Mutating a nanobody against a Gaiella cupin

The target is a cupin domain-containing protein from Gaiella sp., possibly a single domain of it: MSYKALDADEMNVTWGTFRMVRHELGGTAFGLNQIDFPPYKVGPEHDEMQSGQEEIYYCISGSGTLTIDGDPVELRPGRYILVSPDAKRHPEAGEDGMSFICAGGVPGGVYEPWVPPEE

The starting nanobody, numbered sequentially along its chain, is: QVQLQESGGGLVQAGGSLRLSCAASGRISSIYEMGWFRQAPGTEREFVAAIDLSDGDTYYADSVKGRFTISIDKAKNTVYLQMNSLKPEDTAVYYCAALRFISILQLHEYWGQGTQVTVSS

Computed backbone of the complex, before any changes:
């Protein structure tokens, strides 16, 4: 097959929160997850120095904040945010929750797909 | 590695209570969240409750709000699910789960073996 298509509700949902979209589709060239936070959920602060990945965040619905090196940047439908690998970032959902995606790849390099642990 | 060991399942009459336990061992310092999921025969595994280990916030599925309480004993690295006012619809295998966060694109999930909860009418 030259393509694979899945609706979000056809994918496994880790913890009611994480859809590992790249893994579900079988892609190998870049990472992509969809994340659905309930209201006010705060995600862990991290950087991407170990992976070397730059990331783009995009909000599908709801709203929230992506705090980048201490600078709160609004994440809302229609806004795209590029984050370099060395920046510390964390997302936080607003009062209505937030559904967002994050895509990632290695500048000038090869993406190495992460594989969930076998059951 | 993270290992999860559940206990506390069993048979109980409707309206009764059970308390599930999940002891975590191994490399537990990077665990971001722990929680409980359940699966009845012929259905998909569904979320029940979770606790964020960084701030203690708790999250519940609508079907269990007000009846179930998740908590943690940090000294024992053990998460509990107190299940009150049990209904036949709560019958399922209950799985303890832990989520280790590496990055937003790389999460490691760990699962226990499951413990059966059966609620008779």
């Amino acid at each position: 097959m030259s393509y694979k298509a899945l609706d979000a509700d056809e994918m496994n949902v880790t913890w009611g929160t994480f859809r590992m979209v790249r893994h579900e589709l079988g892609g190998t060239a870049f990472g992509l997850n969809q994340i659905d936070f309930p209201p006010y959920k705060v995600g862990p602060e991290h950087d991407e120095m170990q992976s070397g990945q730059e990331e783009i965040y995009y909000c599908i619905s709801g709203s929230g904040t992506l705090t980048i090196d201490g600078d709160p940047v609004e994440l809302r439908p229609g806004r795209y945010i590029l984050v370099s690998p060395d920046a510390k970032r964390h997302p936080e959902a607003g009062e209505d929750g937030m559904s967002f995606i994050c895509a990632g790849g290695v500048p000038g390099g090869v993406y190495e797909p992460w594989v969930p642990p076998e059951e | 590695q993270v290992q999860l060991q559940e206990s506390g399942g069993g048979l109980v009459q409707a309206g009764g209570s059970l308390r599930l336990s999940c002891a975590a061992s191994g490399r537990i310092s990077s665990i971001y969240e722990m929680g409980w999921f359940r699966q009845a025969p012929g259905t998909e595994r569904e979320f029940v409750a979770a606790i964020d280990l960084s701030d203690g916030d708790t999250y519940y599925a609508d079907s269990v709000k007000g009846r179930f309480t998740i908590s943690i004993d940090k000294a024992k690295n053990t998460v509990y699910l107190q299940m009150n006012s049990l209904k036949p619809e709560d019958t399922a295998v209950y799985y303890c789960a832990a989520l280790r966060f590496i990055s937003i694109l790389q999460l490691h999930e760990y699962w226990g073996q499951g413990t059966q909860v059966t609620v008779s009418s």

All structures and binding effects described here are computed predictions, not measurements.

The first mutant carries L99K in CDR3, where the leucine packs against the target's W15 and F18. It is predicted to bind more weakly than the starting design, which remains the template. No reliable pose emerges for the lysine, but burying a charge against aromatic rings is a plausible cost.

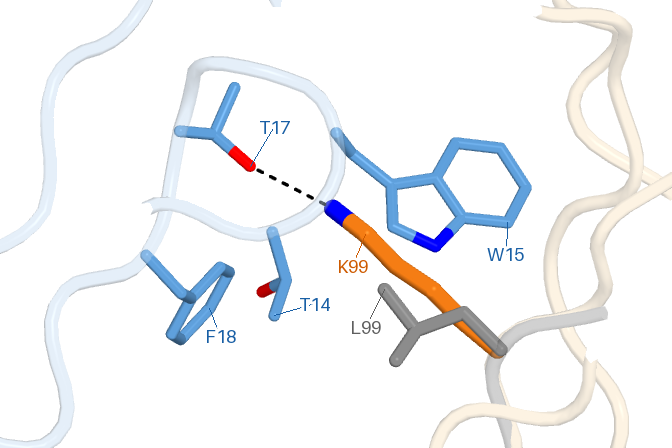
L99K is shown near target W15 and F18, with the old side chain gray, the new one orange and target residues blue. The close-ups each come from a single predicted structure, whose polar contacts are dashed; the discussion ignores those that don't recur across predictions.

S103R replaces a CDR3 serine that hydrogen-bonds to target E48. Predicted binding is about the same, and the template stays. The arginine forms a salt bridge with E48 and packs against it and target H46 and S51. Desolvating and ordering a long, charged side chain may cancel the gain.

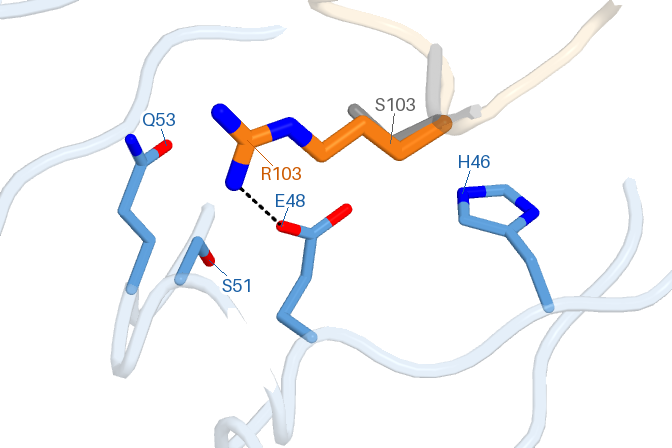
S103R is shown with target H46, E48, S51 and Q53.

In CDR2, D52 forms a salt bridge with target K41. The mutant D52N is predicted to bind about as tightly as the template and is set aside. The asparagine makes no lasting contact with the target, which suggests that this ion pair contributes little here.

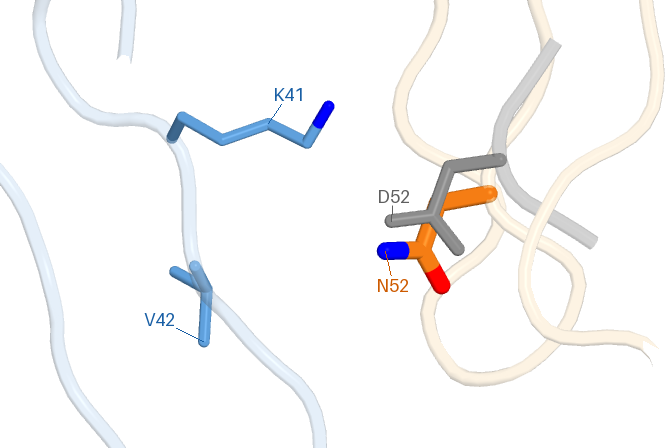
D52N is shown with target K41 and V42.

H108L alters a CDR3 histidine that both packs against target W114 and hydrogen-bonds to it. The predicted affinity hardly moves, so histidine stays. Leucine keeps the packing and reaches target P117, perhaps making up for the lost hydrogen bond with nonpolar contact.

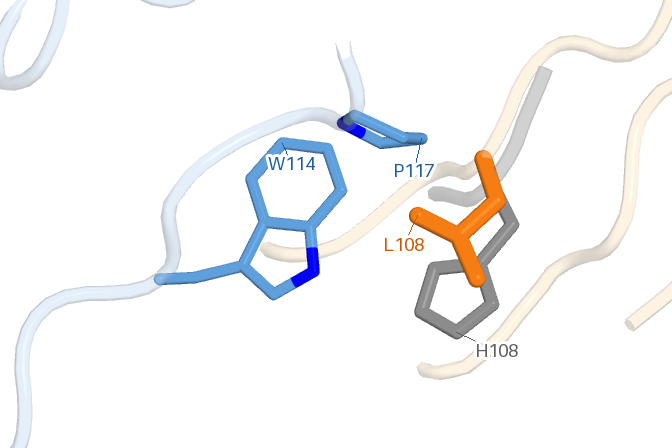
H108L is shown with target W114 and P117.

Y32I falls in CDR1, where the tyrosine lies against target K41 and P44 and hydrogen-bonds to the lysine. Binding is predicted to be essentially unchanged, and the mutation is not kept. Isoleucine only grazes P44, so the tyrosine's contacts appear dispensable in this template.

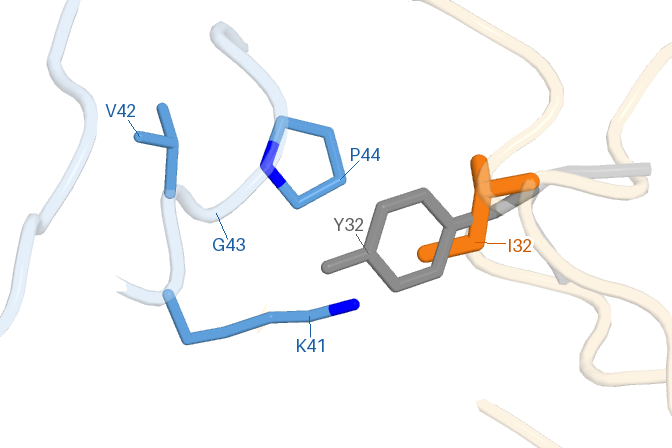
Y32I is shown with target K41, V42, G43 and P44.

The CDR3 residue I104 packs against target I35, Y57 and C102 and makes backbone hydrogen bonds to N33 and H46. With I104F, the nanobody is predicted to bind more tightly, and this mutant becomes the template. Phenylalanine keeps the bond to N33 and contacts target F18, I35, F37, P44, H46, P91, F100 and C102. Nearby, binder L105 gains contact with target G104, while binder S103 loses its bond to E48. The ring probably fills a largely hydrophobic pocket that isoleucine occupied only in part.

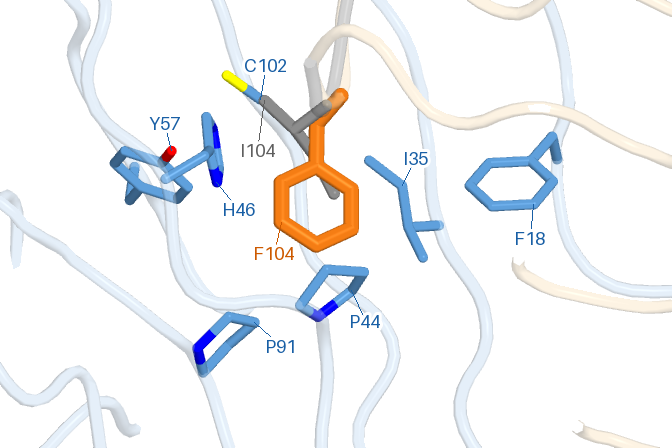
I104F is shown with target F18, I35, P44, H46, Y57, P91 and C102.

Next door, L105S changes a leucine that rests on target G31, L32, N33, C102, A103 and G104. This mutant is predicted to bind far more tightly and takes over as the template. Serine still touches G31, C102 and A103, and it hydrogen-bonds to target Q53 and E55. A small hydroxyl side chain likely suits these polar neighbors better than a bulky hydrocarbon. Other contacts shift too, so the gain may not be wholly local. Framework F47 settles against target T14, W15 and G16, while binder Y32 and E33 lose their polar links to K41 and binder L99 leaves F18.

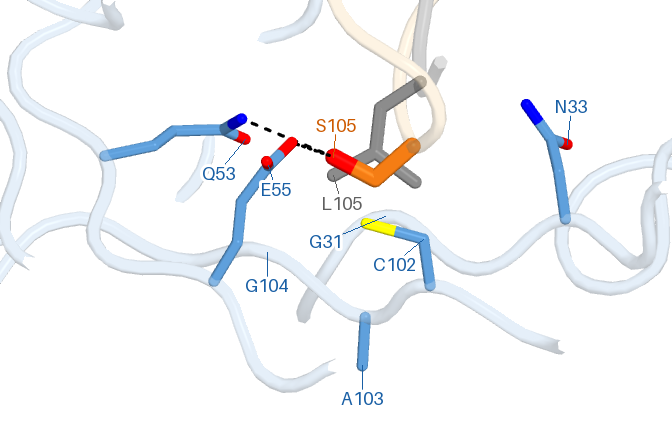
L105S is shown with target G31, N33, Q53, E55, C102, A103 and G104.

S54R lengthens a CDR2 residue that has no stable contact with the target. Little change in binding is predicted, and the template is retained. Arginine packs against target G43 and P44 and hydrogen-bonds to the backbone of V42, but it also brings positive charge close to K41. Repulsion may offset the new contacts.

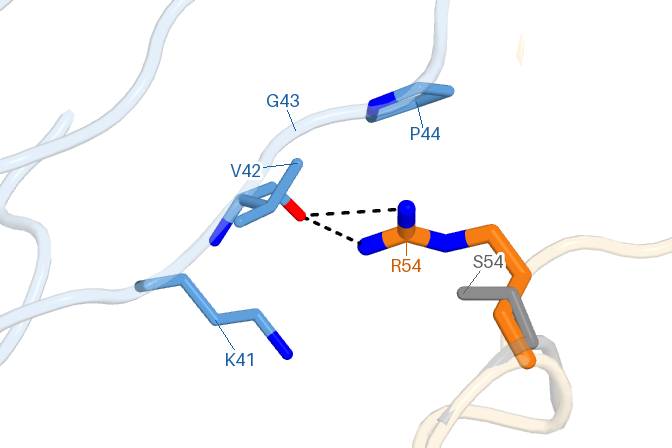
S54R is shown with target K41, V42, G43 and P44.

Also in CDR2, D57 forms a salt bridge with target K41 in the current template. The mutant D57V is predicted to bind far more weakly and is discarded. Valine merely brushes the lysine and cannot balance its charge. This ion pair seems to matter much more than that of binder D52, although the two were tested in different templates.

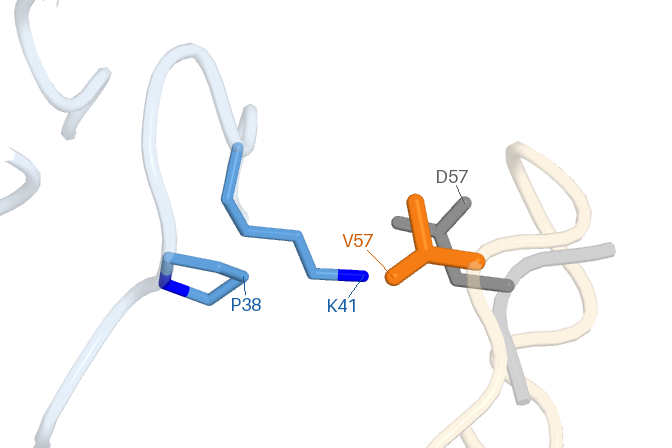
D57V is shown with target P38 and K41.

L107V shortens a CDR3 leucine that packs against target F18 and M20. Weaker binding is predicted, so leucine stays. Valine touches the same residues, and the contacts alone do not explain the loss. Leucine's longer reach may give a closer fit.

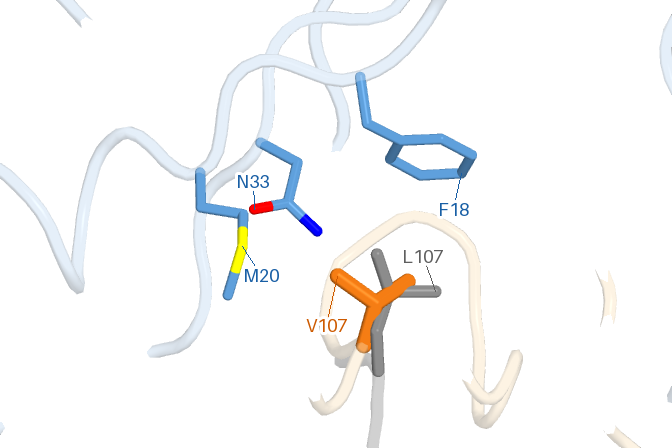
L107V is shown with target F18, M20 and N33.

F104G removes the binder's ring from the pocket, where it now contacts target F18, I35, F37, G43, P44, H46, Y57, P91, F100 and C102. The mutant is predicted to bind more weakly and is not carried forward. Only the backbone hydrogen bond to target N33 survives at this position, although binder S105 gains a backbone bond to E55. The emptied pocket is the likely cause.

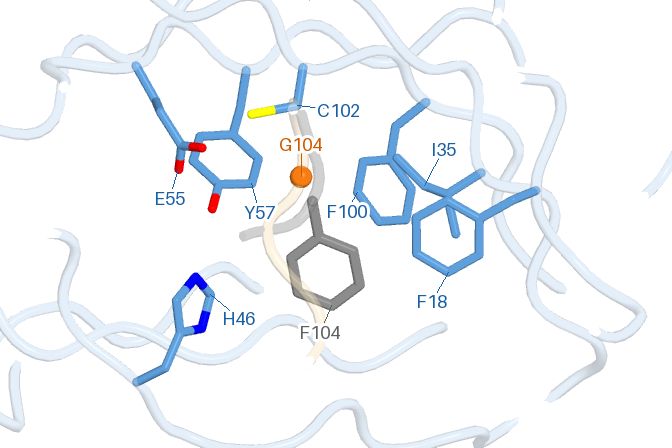
F104G is shown with target F18, I35, H46, E55, Y57, F100 and C102.

F104L puts an aliphatic side chain in place of the same pocket-lining ring. It too is predicted to bind more weakly, leaving phenylalanine in the template. Leucine keeps the bond to N33 and reaches target F18, P91, F100 and C102, but misses the rest of the pocket, including I35, F37 and H46. Binder Y110 also loses contact with target P116. Together with isoleucine and glycine, this suggests that the pocket needs the size and flat shape of a ring.

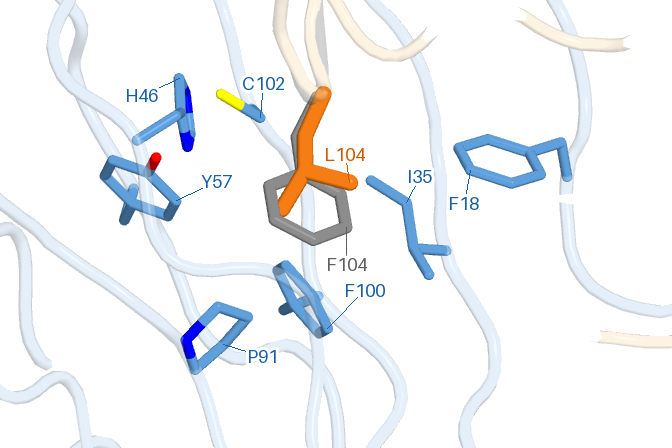
F104L is shown with target F18, I35, H46, Y57, P91, F100 and C102.

L107P returns to the leucine lying against target F18 and M20. The prediction is for weaker binding, and the template is unchanged. Proline touches both residues, but contacts around it rearrange. Binder S105, Q106 and E109 gain interactions with target N33, Y111 and W114, respectively, while binder R100 and I102 leave W114 and S103 loses a hydrogen bond to E55. Like valine, proline may be too short to fit well, and it also constrains the backbone.

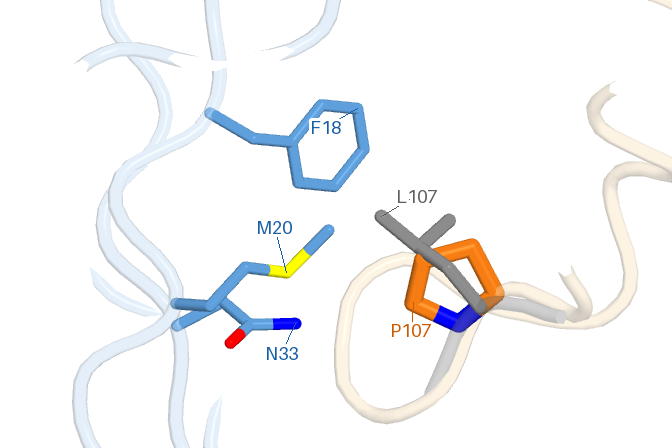
L107P is shown with target F18, M20 and N33.

E33M changes a CDR1 glutamate that packs against target W15 and no longer pairs with K41. This mutant is predicted to bind more tightly and becomes the template. Methionine also packs against W15, probably a better match for the indole ring than a carboxylate that has lost its partner on the target. Elsewhere, binder S105 and E109 gain backbone hydrogen bonds to target E55 and W114, respectively, and E109 reaches M20. Binder R100 and I102 lose contact with W114, as does Q106 with target P113.

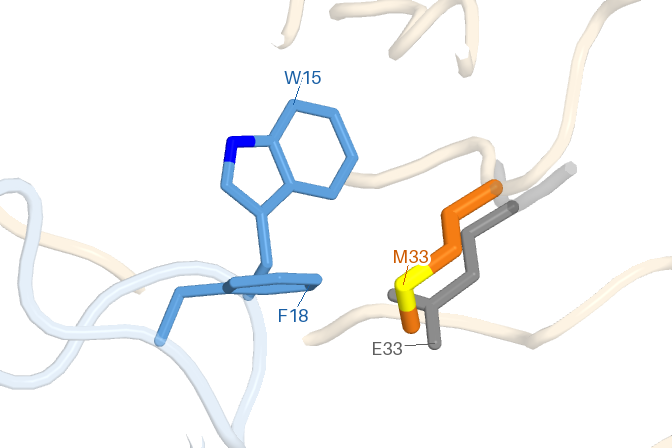
E33M is shown with target W15 and F18.

L99Y enlarges the CDR3 leucine, which at this stage touches only target W15. The mutant is predicted to bind more weakly, so leucine is retained. Tyrosine reaches F18 as well, but binder Y32 loses its own contact with F18 and E109 leaves M20. Binder S105 trades its backbone bond to E55 for one to N33, and Q106 meets target Y111. Given the lysine result, this position seems to prefer a nonpolar side chain of moderate size.

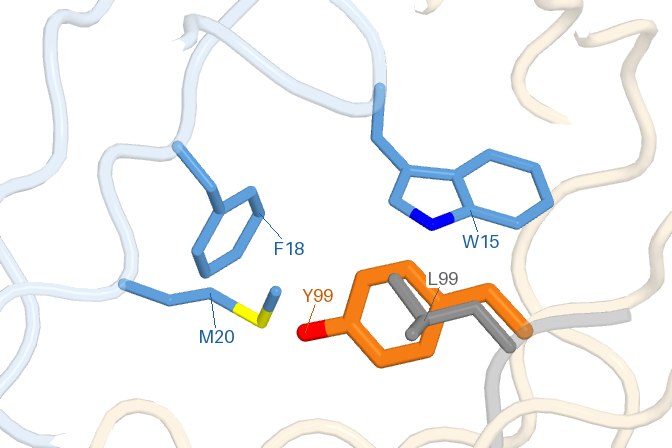
L99Y is shown with target W15, F18 and M20.

Y59F removes the hydroxyl from a CDR2 tyrosine that packs against target G16 and T17 and hydrogen-bonds to K41. Predicted binding stays about level, and the template keeps tyrosine. Phenylalanine preserves the packing without the hydrogen bond, so the hydroxyl appears to add little.

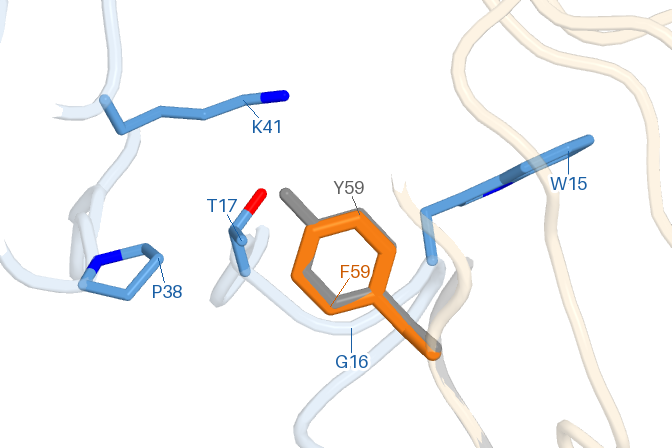
Y59F is shown with target W15, G16, T17, P38 and K41.

A97I adds bulk at the base of CDR3, where alanine packs against target W15. Much weaker binding is predicted, and the mutation is dropped. Isoleucine still touches W15, but binder E109 loses its backbone hydrogen bond to target W114. The branched side chain probably crowds the space that holds W15.

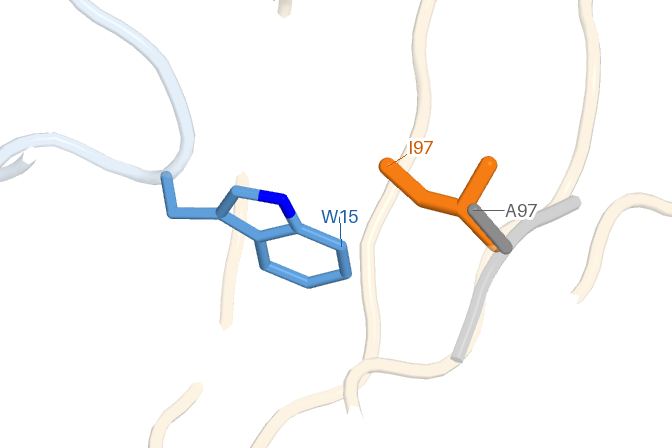
A97I is shown with target W15.

The best design combines I104F, L105S and E33M. Its interface is modelled with confidence, and it is predicted to bind far more tightly than the starting nanobody.

Its sequence is: QVQLQESGGGLVQAGGSLRLSCAASGRISSIYMMGWFRQAPGTEREFVAAIDLSDGDTYYADSVKGRFTISIDKAKNTVYLQMNSLKPEDTAVYYCAALRFISFSQLHEYWGQGTQVTVSS

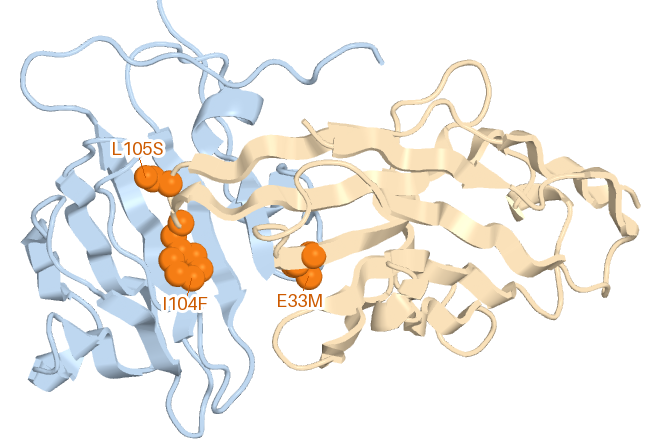
The final complex is shown with the target pale blue, the binder pale orange and the side chains that differ from the start as orange spheres.

Against this target, the predictions favor an aromatic ring at binder position 104, filling the pocket lined by target F18, I35, F37, H46, P91 and F100. Beside it, they favor a small hydrogen-bonding residue at 105, facing target Q53 and E55. Target W15 is best surrounded by fitted nonpolar side chains: methionine at binder position 33, alanine at 97 and leucine at 99, supported by framework F37 and F47. Leucine at binder 107 suits target F18 and M20, and aspartate at binder 57 supplies a negative charge for target K41.

The predictions disfavor smaller side chains at binder positions 104 and 107, bulk at 97 and 105, a charge or a large polar ring at 99, and loss of the acid at 57. Binder positions 32, 52, 54, 59, 103 and 108 tolerate the substitutions tried, and neither the added salt bridge at 103 nor the added hydrogen bond at 54 improves predicted binding.